# Designing a minibinder for the glycine cleavage system H protein

The target is a bacterial glycine cleavage system H protein, a small carrier that ferries reaction intermediates between enzymes on a lipoyl arm.

Its sequence is: MKPEDLLYRESHEWAAIEEEGGSKIATIGISAFAVEQLTDITYLALPQIGKQVAAGEEIGELESVKAIASIYSPVTGEVIAVNETLPEKLELLNDDAYNDGWVAKIRVTDDSSLSGLLDYAAYTKQCQEG

The starting binder, 94 residues long, is: SALILDFPPEKRERIIREIQELTDQMIAYADKGDIEGAVEIAEKLIRLAKENGFQLPGAKALRELIAKGPNASLKEVKYVILTLKRVLPALYAQ

In silico complex, binder last:
């Protein structure tokens, strides 16, 4: 997936939105910018399948020797899948952040939650300023 | 709590060495399938961090293992070990 085509939360989660059977499915992960800021990632706590989550709710965690970063849901919905191989292959967060580095898939249950997300231009402007 | 990397070199090296020694013991318990022994090491790692006032990378994984106690699986113990094996080289590389 191209970073330019994604939606972003200010806390550095990306979301790819696809329509499936009348529902929106959000594939989510962590931006390459945020992964680079953490450096040597040592631990990932994946979201729990079946959990109902609100946009902005903590759903997982990344750790490095420098920092602990919460993973916040970009959308309101239900966690329907997680990347179960990712904890054993954390290098994918660095090497393929927007594809094989995906973290979870969320079935969107409140489409209005998408309105708070940034496009690529707004997100990259935030990263430059901040 | 302080980051380990913010300690003076002598204290940092001592703490890293203690974490390495405990990790080696956890590996030995895991190799025997001794879940209770591995959980005891996880408790020692948390106490080391508390007594020395530092943030232990991987503490969430350790606490989850401790909370499961006798219900922990070997797979969960091995993931904690994998986490610690990632932490130690990252600390030395600094």
């Amino acid at each position: 997936m191209k970073p330019e085509d994604l939606l972003y939360r200010e806390s550095h989660e990306w979301a790819a939105i696809e329509e499936e059977g009348g529902s929106k499915i959000a594939t989510i992960g962590i931006s390459a910018f945020a992964v680079e800021q953490l450096t040597d990632i040592t631990y990932l706590a994946l979201p729990q399948i079946g959990k109902q989550v609100a946009a902005g709710e903590e759903i997982g965690e990344l750790e490095s020797v420098k920092a602990i970063a919460s993973i916040y849901s970009p959308v309101t919905g239900e966690v329907i899948a997680v990347n179960e191989t990712l904890p054993e292959k954390l290098e994918l967060l660095n090497d393929d952040a927007y594809n094989d580095g995906w973290v979870a898939k969320i079935r969107v249950t409140d489409d209005s939650s998408l309105s708070g997300l940034l496009d690529y231009a707004a997100y990259t402007k935030q990263c430059q300023e901040g | 709590s302080a980051l380990i990397l913010d300690f003076p070199p002598e204290k940092r090296e001592r703490i890293i060495r203690e974490i390495q020694e405990l990790t080696d013991q956890m590996i030995a318990y895991a190799d025997k399938g001794d879940i209770e022994g591995a959980v005891e090491i996880a408790e020692k790692l948390i106490r080391l961090a508390k007594e020395n006032g530092f943030q232990l990378p991987g503490a969430k994984a350790l606490r989850e293992l401790i909370a499961k106690g006798p219900n922990a699986s070997l797979k969960e113990v091995k993931y904690v070990i994998l986490t610690l094996k990632r932490v130690l080289p990252a600390l030395y590389a600094q």

The site spans the target's strand residues Thr42 and Tyr43, a loop around Val65 flanked by Glu63 and Ile68, and a helical patch with Pro87, Glu88 and Leu90. The binder meets it mainly with its fourth helix, helped by the third helix and the loop before it.

None of these binders has been made or assayed, so every structure and every effect on binding is a prediction. Each mutant is compared with the parent, meaning the best design up to that point.

## Around the target's Val65 loop and Thr42

What happens with aspartate in place of the binder's Leu3 and valine in place of its Pro57? The mutant is less likely to bind, by the model. In the parent, Leu3 grazes the target's Val65 and Lys66, and Pro57 rests against Val65. The mutant has no reliable pose. A charge near a nonpolar side chain could be costly, as could losing proline's hold on the loop's shape, but the two effects cannot be separated.

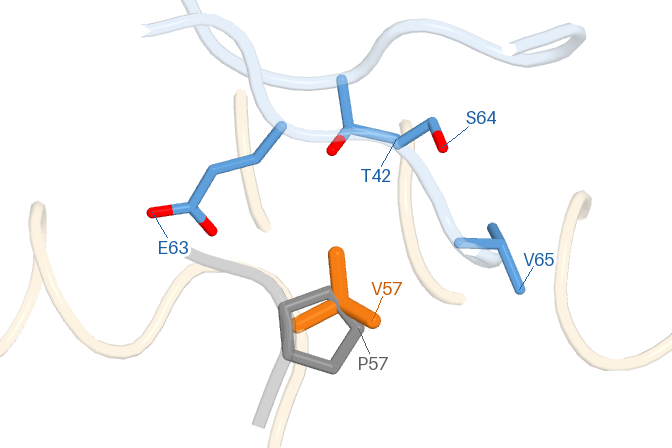
Valine in place of the binder's Pro57, near the target's Glu63, Ser64 and Val65, with the old side chain gray, the new one orange and target residues blue. These views use one predicted model apiece and draw its polar contacts as dashes; the text goes by what most predictions agree on, which may be fewer bonds.

What about alanine in place of the binder's Leu91? The model makes binding far less likely. Leucine reaches from the fourth helix to the target's Val65, and with alanine the binder has no dependable placement. A lone methyl group is probably too short to keep that hydrophobic contact.

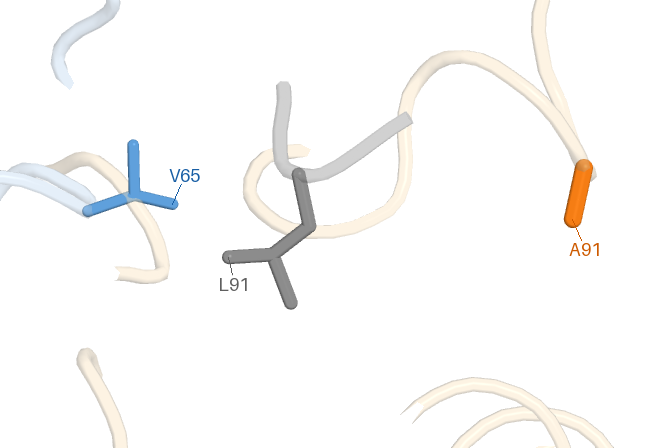
Alanine in place of the binder's Leu91, laid onto the parent's pose beside the target's Val65.

Can the same helix take arginine in place of Leu82 and aspartate in place of Ala90? By the model, this mutant is much less likely to bind. Leu82 only skims the target's Pro87 and Glu88, while Ala90 sits against the target's Val65. The mutant cannot be placed with confidence. Pressing a carboxylate against valine is a plausible cause, though the arginine may share the blame.

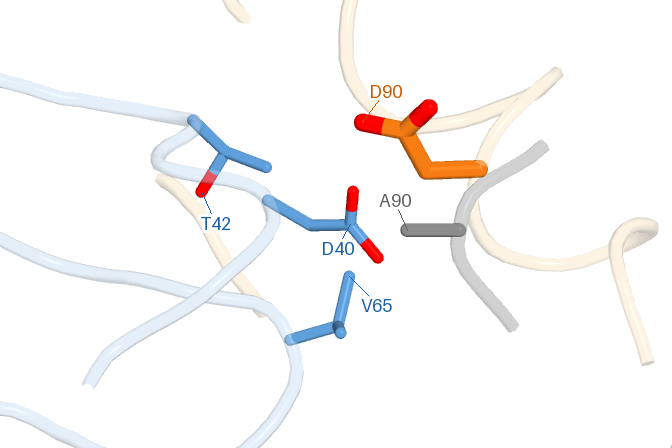
Aspartate in place of the binder's Ala90, with the target's Asp40, Thr42 and Val65.

How does isoleucine fare in place of the binder's Val87? It is about as likely to bind as the parent, by the model. Both side chains are nonpolar and branch near the backbone, and both lie against the target's Thr42. The extra carbon brings no evident benefit, and valine stays.

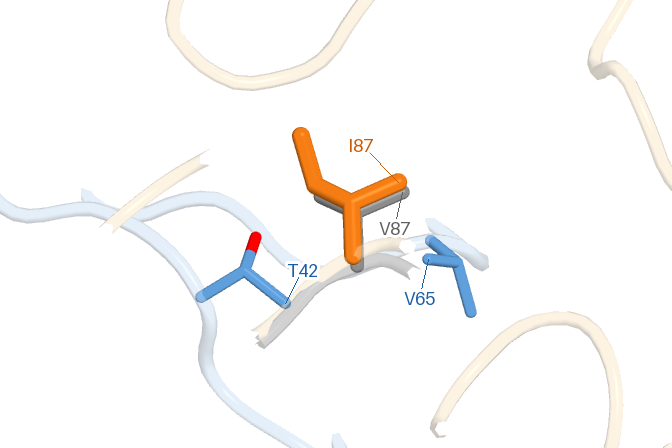
Isoleucine in place of the binder's Val87, with the target's Thr42 and Val65.

## Facing the target's Tyr43

What does lysine do in place of the binder's Tyr79? The predicted chance of binding falls sharply. This fourth-helix tyrosine lies against the target's Tyr43 and Pro87 and hydrogen-bonds to the backbone of the target's Leu44. With lysine, no convincing pose emerges. A flexible, charged chain is presumably a poor substitute for a flat ring between those residues.

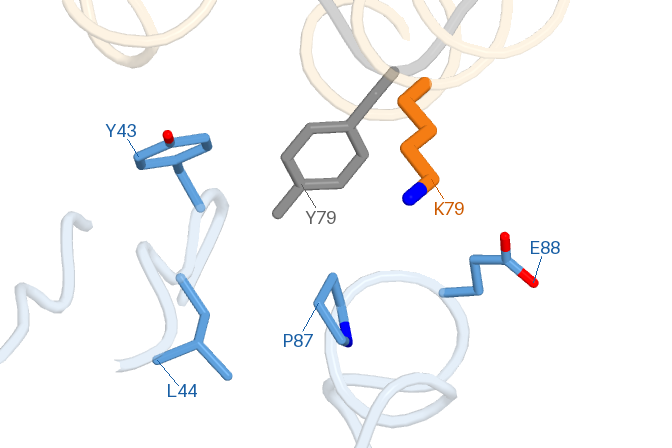
Lysine in place of the binder's Tyr79, with the target's Tyr43, Leu44, Pro87 and Glu88.

And serine in place of the binder's Tyr79, together with lysine in place of its Glu36? The model rates this mutant less likely to bind. Glu36, in the second helix, has no lasting contact with the target, and the mutant's pose is uncertain. Serine keeps a hydroxyl but has neither the reach nor the surface of tyrosine. That makes it the likelier culprit, although the distant charge reversal is not tested alone.

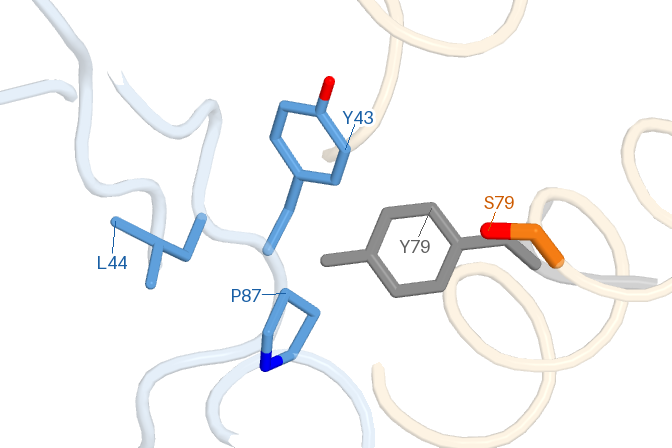
Serine in place of the binder's Tyr79, with the target's Tyr43, Leu44 and Pro87.

## Between the fourth helix and the target's Val65

What follows from phenylalanine in place of the binder's Leu91? Binding becomes less likely, by the model. Leucine's contact with the target's Val65 gives way to a complex with no settled pose. Since alanine also does poorly, the position seems to need a particular size and shape, which a rigid ring may not supply.

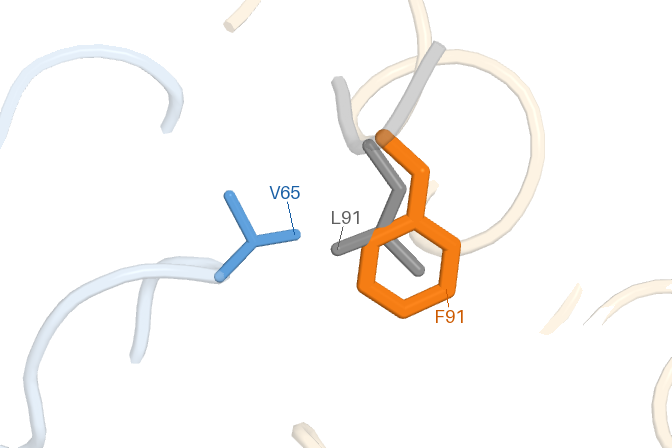
Phenylalanine in place of the binder's Leu91, beside the target's Val65.

## Around the target's Tyr43 and Pro87

Suppose the binder has histidine in place of Lys60 and glutamine in place of Thr83? By the model, it is far less likely to bind. Lys60, on the third helix, brushes the target's Tyr43, Ala45, Glu58, Glu61 and Glu63, while Thr83, on the fourth, leans on Tyr43. No trustworthy pose remains. Histidine gives up most of the positive charge near those glutamates, and glutamine puts a longer polar chain against the ring, so either could be responsible.

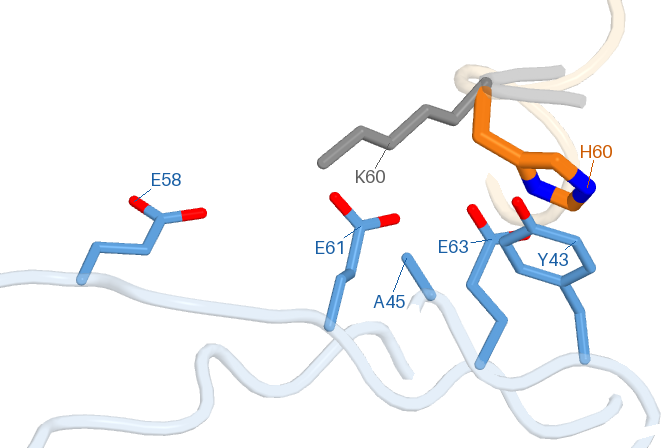
Histidine in place of the binder's Lys60, with the target's Tyr43, Ala45, Glu58, Glu61 and Glu63.

What comes of phenylalanine in place of the binder's Tyr79 and glutamate in place of its Pro89? This mutant is far more likely to bind, by the model, and becomes the parent. Phenylalanine keeps the contacts with the target's Tyr43 and Pro87 while giving up the hydrogen bond to Leu44, which suggests that the ring matters more than the hydroxyl. Neither residue at the binder's position 89 makes steady contact with the target. Proline disrupts a helix's backbone hydrogen bonding, however, so removing it may steady the fourth helix. The contacts alone do not explain the gain, and neither mutation can claim it.

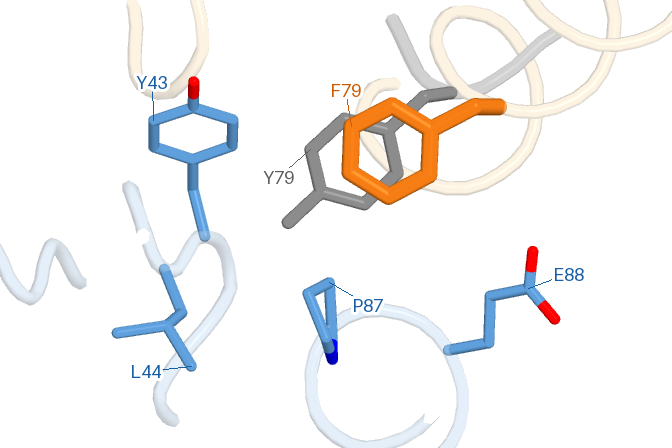
Phenylalanine in place of the binder's Tyr79, with the target's Tyr43, Leu44, Pro87 and Glu88.

## Across the target's loop and strand

What if methionine goes in place of the binder's Leu3 and valine in place of its Thr83? The model finds binding more likely, and both mutations are carried forward. In the current parent Leu3 lies on the target's Lys66, whereas the longer methionine spreads across Val65, Lys66 and Ala67. Valine keeps threonine's shape and its contact with the target's Tyr43, but offers the ring a methyl instead of a hydroxyl. The binder's Arg86 also gains a hydrogen bond to the backbone of the target's Thr42. Better nonpolar packing at either position could account for the improvement.

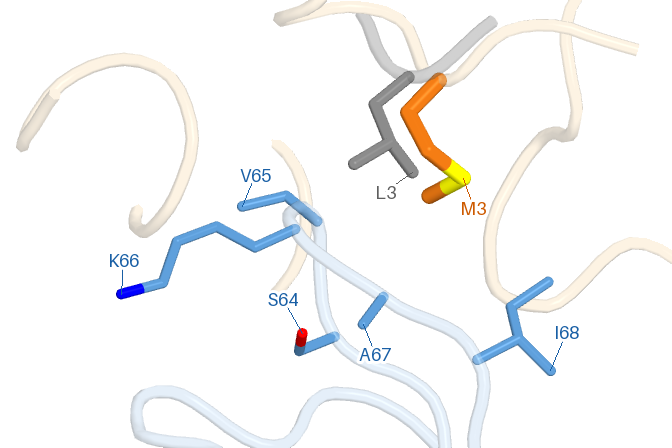
Methionine in place of the binder's Leu3, along the target's loop from Ser64 to Ile68.

How about methionine in place of the binder's Leu91? The mutant is less likely to bind, by the model. Methionine still touches the target's Val65, so no lost contact explains the result. Leucine's compact, branched end may simply fit better than a flexible chain, a short stub or a ring.

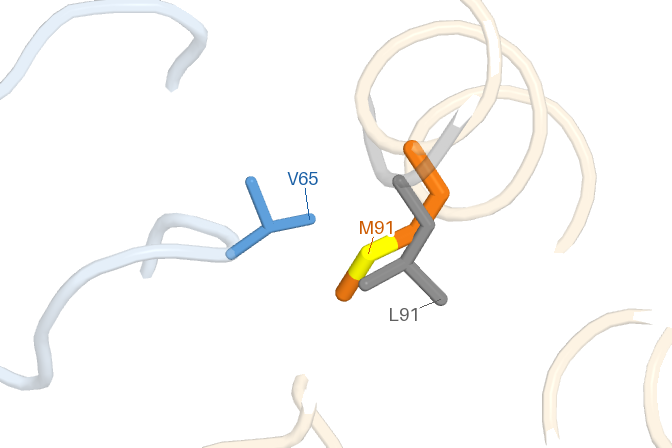
Methionine in place of the binder's Leu91, beside the target's Val65.

## The target's acidic patch and Tyr43

What is the effect of arginine in place of the binder's Lys60, with isoleucine in place of its Val87? The modelled likelihood of binding drops. In this parent, Lys60 lies on the target's Tyr43 and forms a salt bridge with its Glu61. Arginine keeps these, packs against the target's Ala45 and Glu61, and adds a salt bridge to its Glu58. The binder's Pro57 picks up the target's Ser64, while isoleucine, like valine here, touches the target's Thr42 and Val65. The added contacts do not account for the decline.

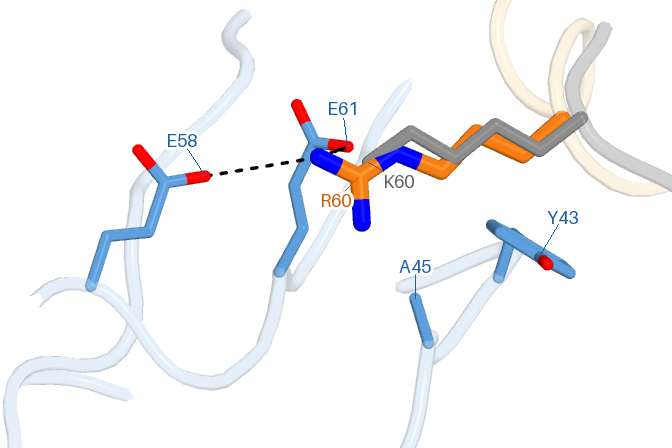
Arginine in place of the binder's Lys60, with the target's Tyr43, Ala45, Glu58 and Glu61.

What does arginine in place of the binder's Lys60 do alone? It too leaves the binder less likely to bind, by the model, so it needs no second mutation to cause a setback. It retains the target's Tyr43 and the salt bridge to Glu61 and reaches Ala45, and the binder's Pro57 again meets the target's Ser64. The bulkier head group may nudge the neighboring loop, but that is conjecture.

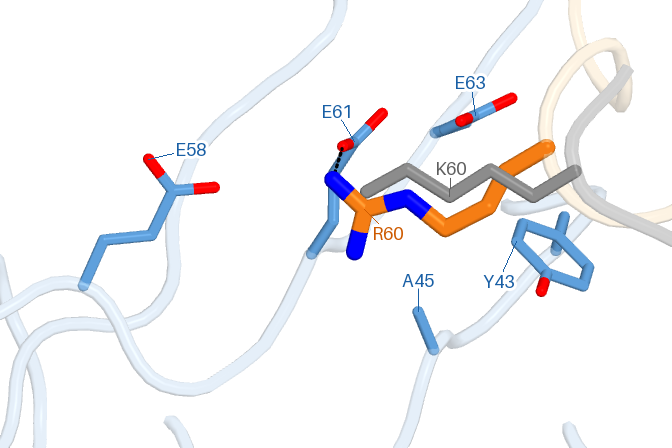
Arginine in place of the binder's Lys60, with the target's Tyr43, Ala45, Glu58, Glu61 and Glu63.

Does anything change with arginine in place of both Lys60 and Lys85 of the binder? The model again puts binding as less likely than for the parent. Position 85, in the fourth helix, stays out of steady contact with either residue. Arg60 lies on the target's Tyr43 and Ala45 and pairs with its Glu61, and the binder's Pro57 touches the target's Ser64. The result is consistent with the cost of Arg60 alone.

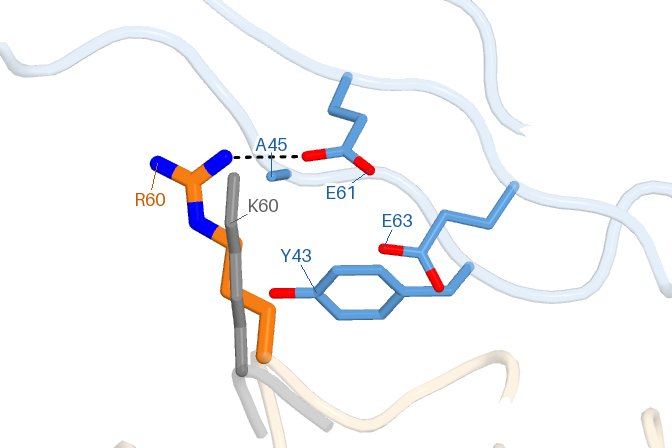
Arginine in place of the binder's Lys60, with the target's Tyr43, Ala45, Glu61 and Glu63.

What happens with leucine in place of the binder's Val83? By the model, binding is much less likely. Leucine still meets the target's Tyr43, but the binder's Arg86 loses its hydrogen bond to the backbone of the target's Thr42. A longer side chain may prop the helix away from the strand. That reading fits the poor showing of the glutamine mutant and the tolerance of compact threonine and valine.

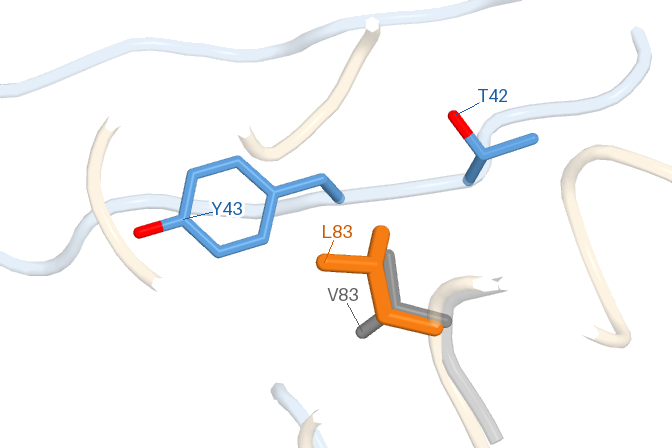
Leucine in place of the binder's Val83, with the target's Thr42 and Tyr43.

And with arginine in place of the binder's Lys60 and Lys78? This mutant is less likely to bind, by the model. Position 78, also in the fourth helix, has no stable contact before or after. Arg60 once more adds the target's Ala45 to lysine's contacts with Tyr43 and Glu61, and the binder's Pro57 reaches the target's Ser64. The second arginine does not offset the first, and the parent keeps its lysines.

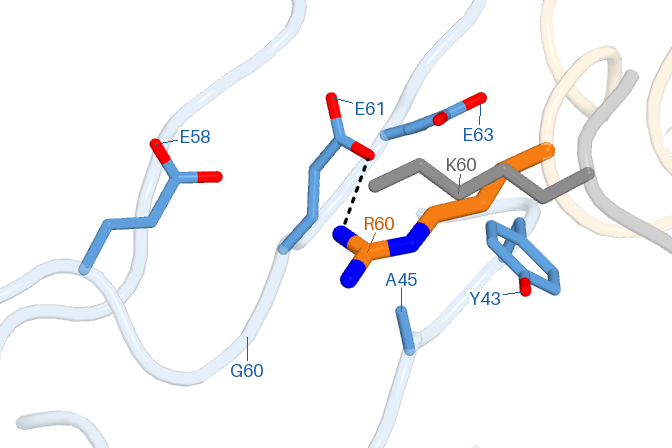
Arginine in place of the binder's Lys60, with the target's Tyr43, Ala45 and acidic residues Glu58, Glu61 and Glu63.

## Along the target's Glu63 loop and Thr42

What does arginine do in place of the binder's Gln55? The model makes this mutant more likely to bind, and it becomes the parent. From the loop before the third helix, glutamine rests on the target's Ile68. Arginine keeps that contact and adds a salt bridge to the target's Glu63 and a hydrogen bond to the backbone of Ser64, although the binder's Met3 loses touch with the target's Val65. Arginine probably suits this spot because its long stem can cover a nonpolar residue while its charged tip reaches polar partners.

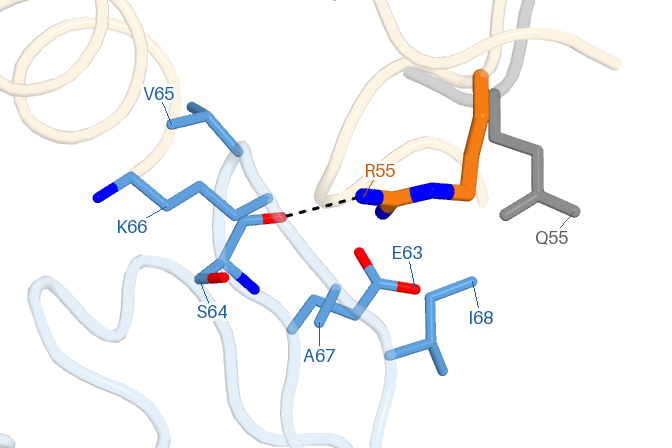
Arginine in place of the binder's Gln55, along the target's residues from Glu63 to Ile68.

How does isoleucine in place of the binder's Val87 fare in this parent? The predicted likelihood of binding is essentially unchanged. Isoleucine adds the target's Val65 to valine's contact with Thr42, and the binder's Met3 reaches the target's Ile68. Meanwhile the binder's Arg55 loses its salt bridge to the target's Glu63 and its hydrogen bond to Ser64. Gains and losses may cancel, and valine is retained.

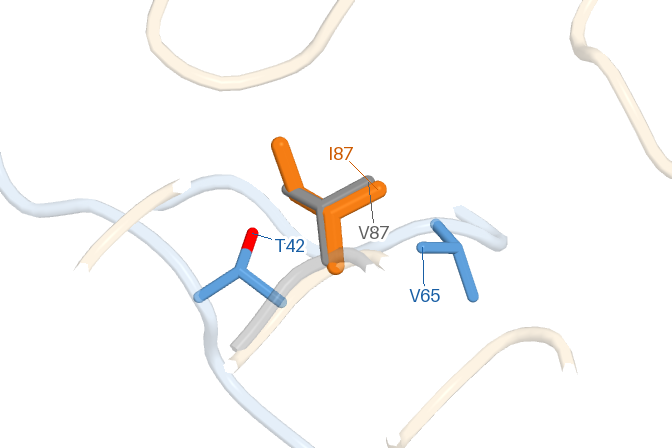
Isoleucine in place of the binder's Val87, with the target's Thr42 and Val65.

## What the target asks of a binder

The best design carries Met3, Arg55, Phe79, Val83 and Glu89. It has a confidently predicted interface and, by the model, is far more likely to bind than the starting binder.

Its sequence is: SAMILDFPPEKRERIIREIQELTDQMIAYADKGDIEGAVEIAEKLIRLAKENGFRLPGAKALRELIAKGPNASLKEVKFVILVLKRVLEALYAQ

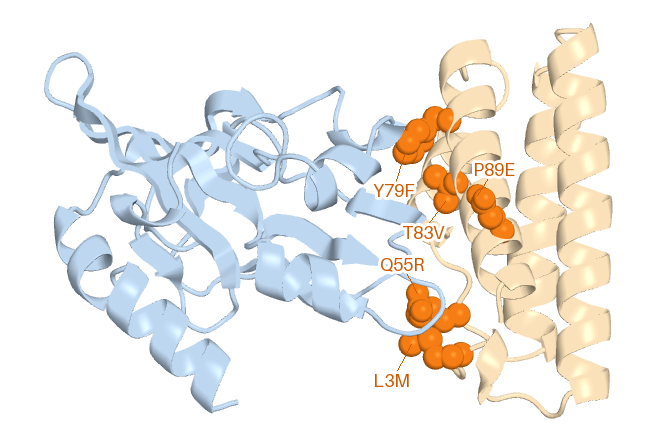
The final complex, with the target pale blue, the binder pale orange and the side chains that differ from the start as orange spheres.

The predictions favor closely fitted nonpolar side chains at the center of the site. The target's Tyr43 is covered by the binder's Ala61, a compact branched residue at position 83, and an aromatic ring at 79 that also meets the target's Pro87. The target's Val65 is held by the binder's Pro57, Ala90 and Leu91, with leucine preferred to every alternative tried at 91. Against the target's Thr42, valine or isoleucine serves at binder position 87. The binder's Met3, introduced together with Val83, lies along the target's Lys66 and Ala67.

Around that center, the predictions favor arginine at binder position 55, facing the target's Glu63, and lysine at 60, near the target's Glu61. The binder's Gly58 bonds through its backbone to the target's Glu63, and Arg86 to the backbone of the target's Thr42, Pro87 and Glu88, though neither is varied here. A fourth helix without proline at 89 may also help.

The predictions argue against losing the binder's ring at 79, lengthening the side chain at 83, replacing the leucine at 91 or using arginine at 60. Less certainly, since those mutations come in pairs, they also discourage acidic residues beside the target's Val65.